# Substitutions in a minibinder against an archaeal HTH bat-type domain-containing protein

Target sequence, possibly one domain of the protein: MREVSFFWRSDRLESIGIGPILKIADRIEFLSYIKRVPKDIRCLFKFHLKKGKTIDDLRTVESLEVLEIVQKSEVPDEGHLVICKIIHPVPSLNARTNGTYAVAGSKLDGDGLTYIIQGSSLKLRLLSGVLRLMAKPDRISARTLKLTPQDHDSVLTEKQLKLAKFAYDRGYYDLPKRIKITELAEQLGLARATISEHLTKIEGILMDDMFSSMTDVRLTAEQARTIVETMEADMDQTDAYQIESFAGLINRIKENIDDESTQDNENTPEFDASEHPEEILKRIQEDIS

Starting binder, 82 residues: MTNEELFQMLADALKLDEEGKKKFRQIFDAMLEGSDDEIVEVVAELDPEVAEIDDPEEKEEAALEFFEALMEDRYGEFDRRR

Structure prediction before any mutation:
């Protein structure tokens, strides 16, 4: 177990010391730490404001302090990039705990607060016990179940689902594969190119659904570059756990920048938790230059 | 809130006696600052039954059970009736 998700319903937020943020924003998404010090926790968020609200309206909320508007959105659905200091015992406990960190997918919306923490199995079980006493979450999941929305209608059409299941059952997705694409085409009575094209489309749909559900974060290439530049400006305050927290989004940021620049996005570097944050960020910057 | 204020709040919520508070403090401090191995060793110092376990995975699970027992009014009562 490497991840635990904590959830509080929106009607519980005041009781755990989180102010009326949902009166100002429809949705707040955690993206990354800027500084991970227990008494000075600074996070980069994406804020989706209610109509007629501004970031300045958040000054009445005691659980956070707006430090900087990094980027205002000019597109309604993109949200604003904002650095906030977080003033709350739960994130403070997490930052005090060596080897645990919040990750993207953590969010606040109309359903409530989702707080996702990664770390060792031992640390997460201990931390879960403490958080149950401290804040009494409505739900704790030892794993993110956003990977398989099996109780809902598939994002695939009936034909796509049948084809995906046919290929799966015959070991097309095994390692090593038990069946080749030519053999699948033969069994289905279709051209190889036709089957390959259909499976590639299905794979794209499933991957998009998975990552949209897990992170629910969409970044423009401009936002992605701004995030990297913001982290570079604060490099002396960046630790390995901050980079691990953002590793998945860093890889996605590189893809978004490369799409706009028409540059290489084929080789995503692997990250080692023992590496210095400066070295990880330097490699990412070199990749996007 | 300081680490001491947080500890005191948790200790009060658990209604531990003074000996229980000492044990909880040591594990809580190890959770914050230590590695997984250091946490297990702290629990092993507090509980001879954990100390006697040779298998690392089994020892870790026993250390977790000890910590959960200190907090048991929220976990253990439902299971003990079995």
């Amino acid at each position: 177990m490497r991840e635990v998700s904590f959830f509080w319903r929106s009607d519980r937020l005041e009781s755990i010391g989180i102010g009326p943020i949902l009166k100002i924003a429809d949705r707040i998404e955690f993206l990354s730490y800027i500084k991970r010090v227990p008494k000075d926790i600074r996070c980069l968020f994406k804020f989706h404001l209610k109509k007629g609200k501004t970031i300045d309206d958040l000054r009445t909320v005691e659980s956070l302090e707006v430090l900087e508007i990094v980027q205002k959105s000019e597109v309604p659905d993109e949200g604003h990039l904002v650095i906030c200091k977080i003033i709350h015992p739960v994130p403070s406990l997490n930052a005090r705990t060596n080897g645990t960190y919040a990750v993207a997918g953590s969010k606040l919306d109309g359903d409530g607060l989702t707080y996702i923490i990664q770390g060792s199995s031992l640390k997460l079980r201990l931390l879960s016990g403490v958080l149950r006493l401290m804040a009494k979450p409505d739900r704790i999941s030892a794993r993110t179940l956003k990977l398989t929305p099996q109780d809902h209608d598939s994002v695939l059409t009936e034909k796509q689902l049948k084809l995906a299941k046919f290929a799966y059952d015959r070991g097309y997705y095994d390692l090593p594969k038990r069946i080749k694409i030519t053999e699948l085409a033969e069994q289905l009575g279709l051209a190889r190119a036709t089957i390959s094209e259909h499976l590639t489309k299905i794979e794209g749909i499933l991957m998009d659904d998975m990552f949209s559900s897990m992170t629910d974060v969409r970044l423009t290439a401009e936002q992605a570059r701004t995030i990297v530049e913001t982290m570079e400006a604060d490099m002396d305050q960046t630790d390995a756990y901050q980079i691990e927290s953002f590793a998945g989004l860093i890889n996605r940021i590189k893809e978004n920048i490369d799409d706009e620049s028409t540059q290489d996005n084929e080789n995503t570097p692997e990250f080692d938790a023992s590496e210095h944050p400066e070295e990880i960020l330097k490699r990412i910057q070199e990749d996007i230059s | 809130m300081t680490n001491e204020e947080l500890f005191q709040m948790l200790a009060d919520a658990l209604k531990l006696d003074e000996e229980g508070k000492k044990k909880f403090r040591q594990i809580f401090d190890a959770m914050l600052e230590g590695s997984d191995d250091e946490i297990v060793e702290v629990v092993a110092e507090l509980d001879p039954e954990v100390a006697e376990i040779d298998d690392p995975e089994e020892k870790e699970e026993a250390a977790l059970e000890f910590f959960e027992a200190l907090m048991e009014d929220r976990y253990g009562e439902f299971d003990r009736r079995r």

The site comprised two helical stretches of the target, Pro89 to Arg96 and Leu122 to Met134, and nearby loops. Leu93, Leu122, Leu126, Val130, Leu133 and Met134 offered hydrophobic surface, while Arg96, Lys123 and Arg125 supplied positive charge. Below, residues numbered 89 or higher belong to the target and all others to the binder.

All structures and outcomes here were predicted computationally, without experimental testing. Each variant was compared with the parent sequence, meaning the best design up to that point.

## Leu64Arg and Phe67Ile

In the binder's fifth helix, Leu64 lay against Leu122, Arg125 and Leu126, and Phe67 against Leu126. Replacing both was strongly disfavored by the calculation. No reliable binding pose emerged. Arginine probably brought unwelcome positive charge beside Arg125, and isoleucine may have filled less space than the aromatic ring.

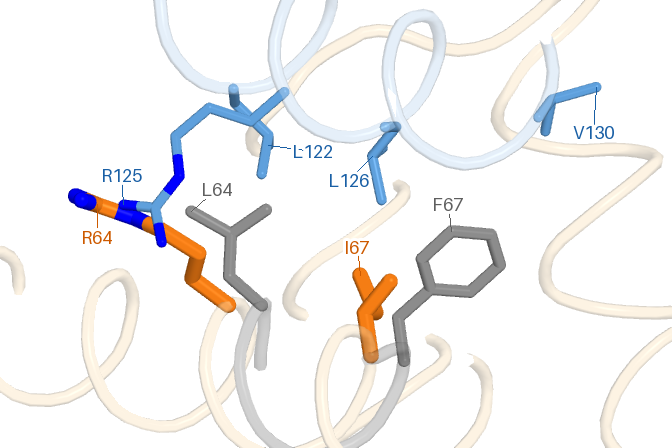
Leu64Arg and Phe67Ile overlaid on the parent pose, with old side chains gray, new ones orange, and target Leu122, Arg125, Leu126 and Val130 blue. Dashes in these pictures mark polar contacts in a single prediction; the text counts only contacts that most of the models share.

## Glu33Val and Glu60Phe

Glu33 only grazed Asn98, while Glu60 rested on Leu122. Predicted affinity fell sharply, and the binder could not be placed with confidence. The modest original contacts did not explain this, though losing two negative charges near a basic site may have mattered.

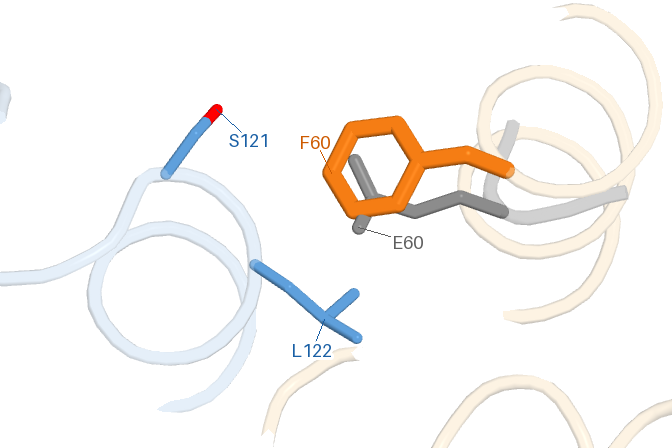
Glu60Phe beside target Ser121 and Leu122.

## Met31Trp and Glu61Tyr

Met31, in the second helix, touched Leu126 and Val130 and hydrogen-bonded to Lys123 through its backbone. Glu61 formed a salt bridge with Arg125. This variant was expected to be a much weaker binder. Trp31 additionally reached Leu93, Thr97 and Leu127, but the hydrogen bond and salt bridge disappeared, and Leu10, Glu60 and Leu64 each lost a contact. The bulky indole may have shifted the binder out of register.

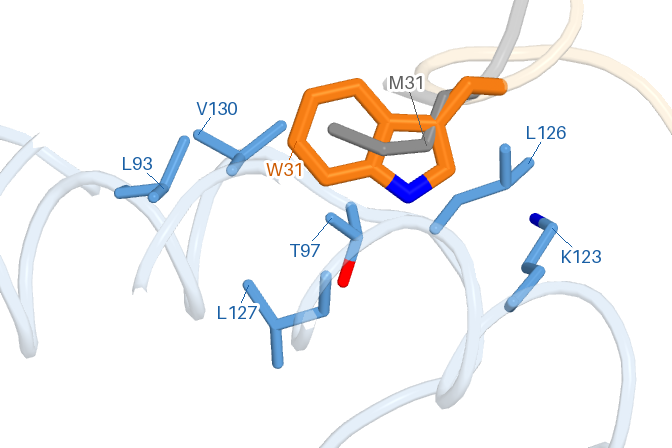
Met31Trp among target Leu93, Thr97, Lys123, Leu126, Leu127 and Val130.

## Leu6Phe and Met31Thr

Leu6, in the first helix, contacted Leu93 and Met134, while Met31 covered Leu126 and Val130. The predicted effect was negative. Phe6 added Pro89, Ser92 and Arg96 to its contacts, but Leu32 came away from Arg96. Thr31 kept the backbone bond and Leu126 but missed Val130, suggesting that a short, polar side chain suited this hydrophobic patch poorly.

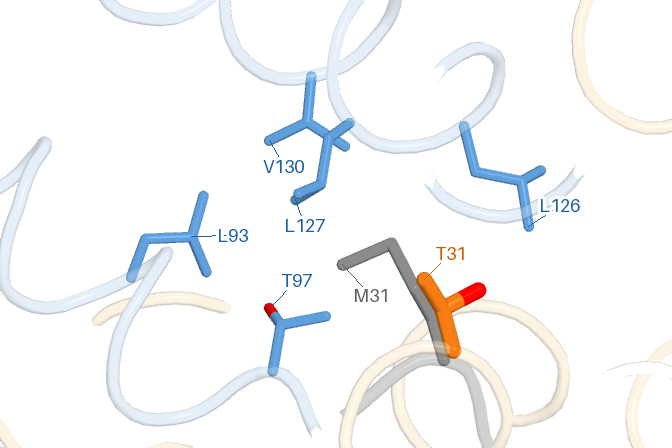
Met31Thr with target Leu93, Thr97, Leu126, Leu127 and Val130.

## Phe28Leu and Leu64Ile

Phe28 made marginal contact with Leu93, and Leu64 sat against Leu122, Arg125 and Leu126. Predicted affinity rose, and both substitutions entered the parent sequence. Leu28 just brushed Val130, and Ile64 retained Leu122 and Arg125. Elsewhere, Met9 and Leu10 took over from Leu6 on Met134, and Met31 reached Leu127. The benefit may have come from this repacking, though neither substitution could be credited alone.

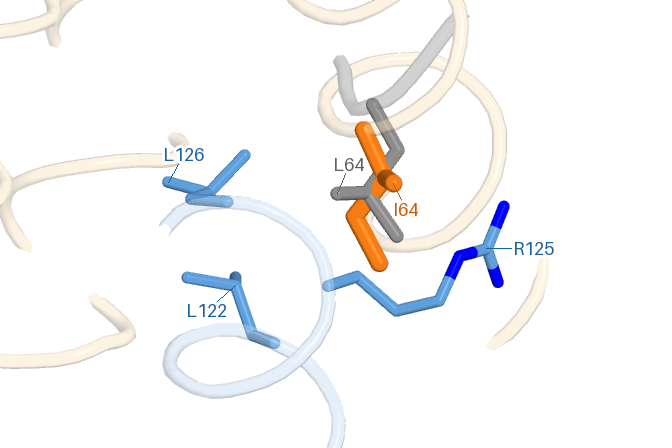
Leu64Ile against target Leu122, Arg125 and Leu126.

## Ala13Phe and Asp79Ala

Neither Ala13 nor Asp79 had a persistent contact with the target. Predicted affinity was essentially unchanged, so the parent sequence was kept. Phe13 reached Leu133, Ala79 stayed out of contact, and Met31 lost Leu127. Extra packing on Leu133, already covered by Leu10 and Leu14, apparently offered little.

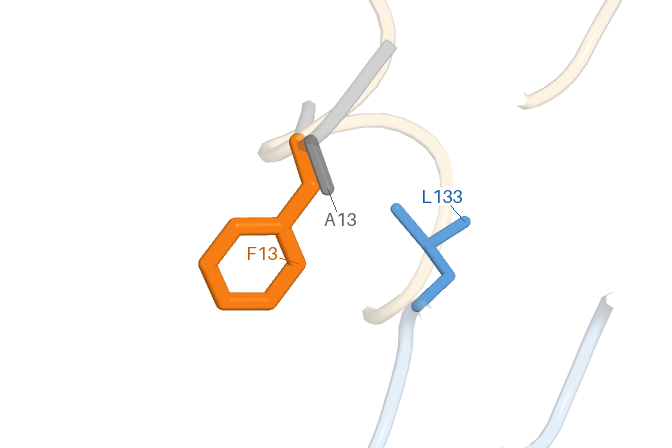
Ala13Phe next to target Leu133.

## Glu61Val and Glu72Ile

Both glutamates formed salt bridges, Glu61 with Arg125 and Glu72 with Arg132. The calculation disfavored their replacement. Neither new side chain engaged the target consistently, so the likely cost was the loss of charge pairing.

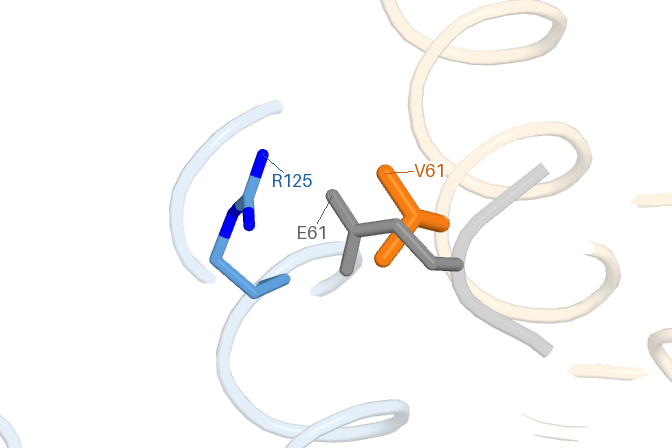
Glu61Val near target Arg125.

## Leu14Gly and Phe67Val

Leu14 touched Leu133 from a loop, and Phe67 now spanned Leu126 and Val130. Shrinking both had a strongly negative predicted effect. Gly14 made no lasting contact, Val67 reached only Leu126, and Leu10 also slipped off Leu133. The smaller residues probably left too much of the target's hydrophobic helix uncovered.

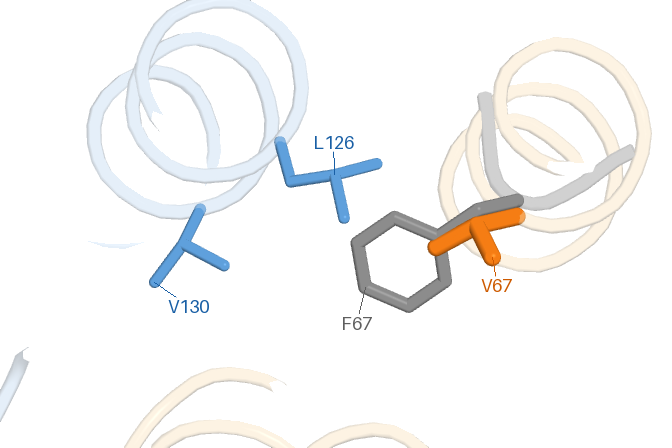
Phe67Val with target Leu126 and Val130.

## Leu32Ala and Asp36Arg

Leu32 leaned on Arg96 and Thr97 and shared a backbone-to-backbone hydrogen bond with Asn98. Asp36 hydrogen-bonded to Ser120 and touched Leu122. Predicted affinity fell steeply, with no dependable pose. Alanine presumably gave up packing, while arginine could not accept a hydrogen bond as aspartate can and added positive charge near Lys123.

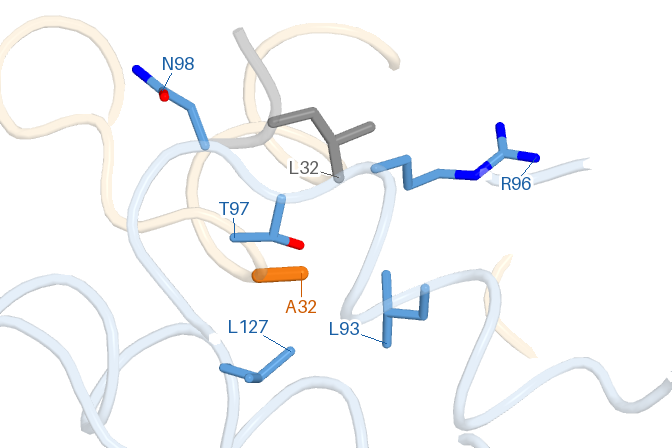
Leu32Ala overlaid on the parent pose, with target Leu93, Arg96, Thr97, Asn98 and Leu127.

## Leu10Phe and Phe67Met

Leu10 nestled among Val130, Leu133 and Met134, and Phe67 covered Leu126 and Val130. A much weaker binder was expected from this pair. Its placement was uncertain, leaving no new contacts to interpret. A ring may have crowded position 10, or flexible methionine may have supported position 67 less well.

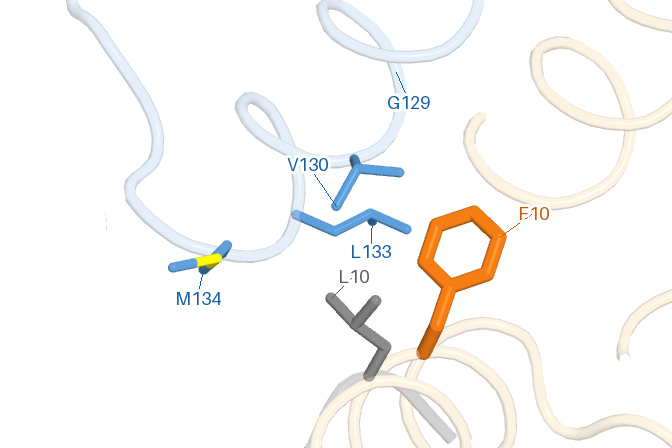
Leu10Phe beside target Gly129, Val130, Leu133 and Met134.

## Leu32Phe and Glu60Tyr

These aromatic substitutions replaced Leu32, which lay along Arg96 and Thr97, and Glu60, which met Leu122. The variant was disfavored by the calculation. Phe32 kept Arg96 and the Asn98 backbone bond but traded Thr97 for Leu93, and Tyr60 scarcely reached Leu122. Those losses may have outweighed the new contacts of Tyr75 with Arg132 and the Gly129 backbone.

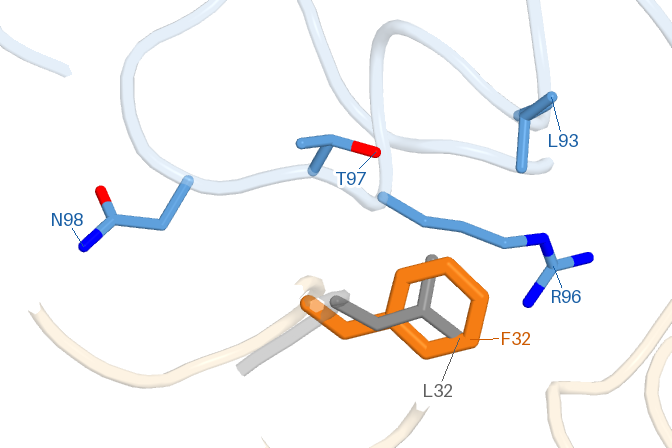
Leu32Phe with target Leu93, Arg96, Thr97 and Asn98.

## Met9Ile and Leu10Phe

Met9 touched Met134, as did Leu10, which also met Val130 and Leu133. The predicted effect was large and negative. Phe10 kept all three partners, while Ile9 lost Met134. Both variants containing Phe10 fared badly, hinting at a poor fit for the ring, although it was never tried alone.

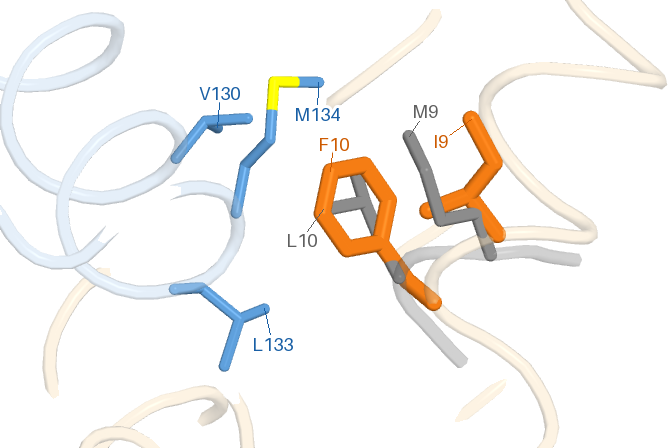
Met9Ile and Leu10Phe near target Val130, Leu133 and Met134.

## Leu32Ala and Ile39Ala

Leu32 contacted Arg96 and Thr97, while Ile39, in the third helix, sat against Leu122, Lys123 and Leu126. The calculation heavily disfavored trimming them to alanine. It found no convincing pose, plausibly because packing was removed from both halves of the site at once.

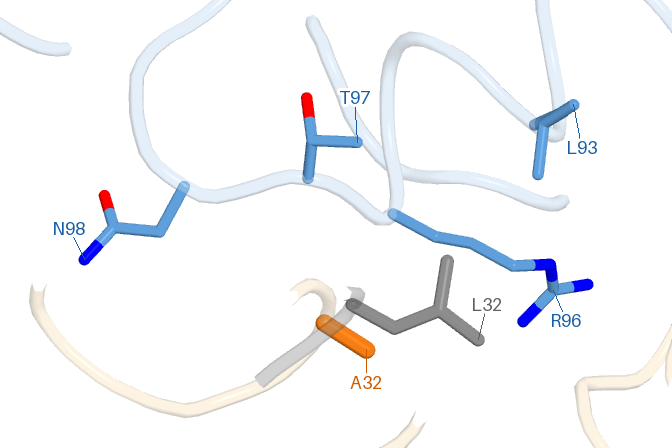
Leu32Ala beside target Leu93, Arg96, Thr97 and Asn98.

## Leu6Met and Leu32Trp

In the parent sequence, Leu6 only skimmed Leu93, Arg96 and Met134, and Leu32 rested on Arg96 and Thr97. The variant was expected to be a stronger binder and became the parent sequence. Met6 settled against Pro89, Ser92, Leu93, Arg96 and Met134. Trp32 preserved the Asn98 backbone bond and, unlike Phe32, both packing partners. Fuller packing by Met6 may have helped, but Phe6 had reached the same residues in a disfavored variant, so those contacts alone did not ensure a gain.

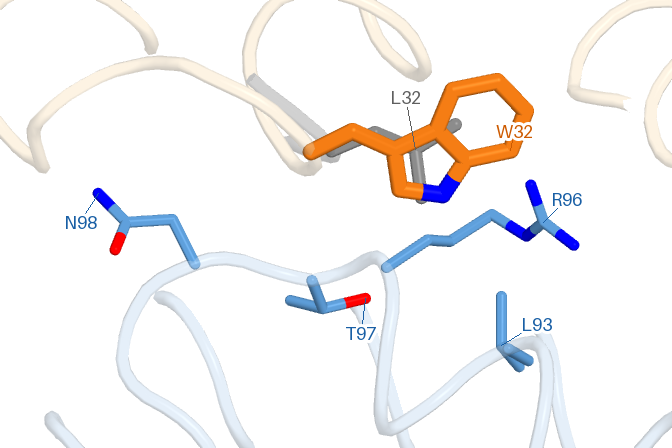
Leu32Trp with target Leu93, Arg96, Thr97 and Asn98.

## Glu33Gln and Arg82Gln

Glu33 lightly touched Asn98, and the terminal Arg82 had no stable target partner. The predicted effect was about neutral, and neither substitution was kept. Gln33 still grazed Asn98 and Gln82 remained unengaged, consistent with peripheral roles, although Met1 lost its contact with Pro89.

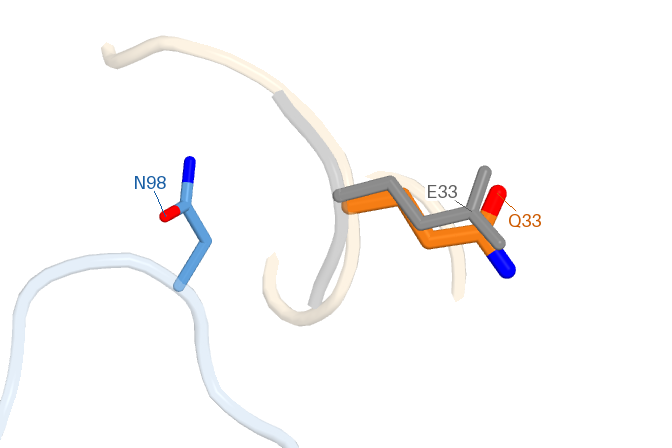
Glu33Gln next to target Asn98.

## Leu6Met, Phe28Leu, Leu32Trp and Leu64Ile together

The best design carried these four substitutions. It had a confidently modelled interface and was expected to be a stronger binder than the starting design.

Final sequence: MTNEEMFQMLADALKLDEEGKKKFRQILDAMWEGSDDEIVEVVAELDPEVAEIDDPEEKEEAAIEFFEALMEDRYGEFDRRR

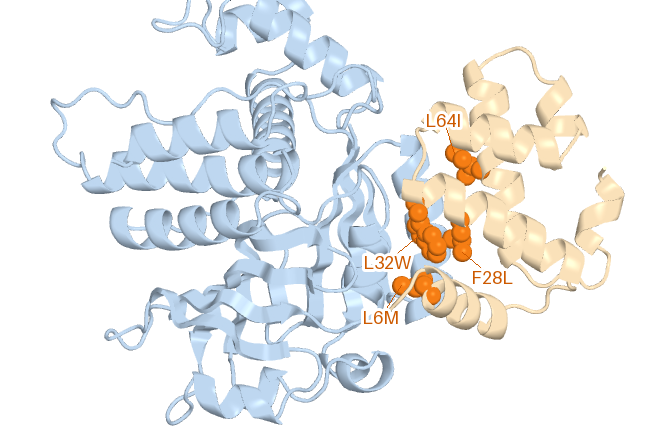
The final complex, with the target pale blue, the binder pale orange and the substituted side chains as orange spheres.

Because substitutions came in pairs, preferences at single positions remained inferences. The predictions favored close-fitting hydrophobic side chains along the target helix from Leu122 to Met134: methionine at binder positions 9 and 31, leucine at 10 and 14, isoleucine at 39 and 64, and phenylalanine at 67, with leucine nearby at 28. Against Pro89 to Thr97, they favored flexible Met6 together with broad Trp32.

The favored designs also kept their polar contacts: Asn3 with Arg96, Asp36 with Ser120, Glu61 and Glu68 with Arg125, and backbone hydrogen bonds to Arg96, Asn98 and Lys123. The calculations argued against cutting packing residues down to glycine, alanine or valine, placing arginine at 36 or 64, replacing interface glutamates with hydrophobic or aromatic residues, and putting rings at 10 or 31.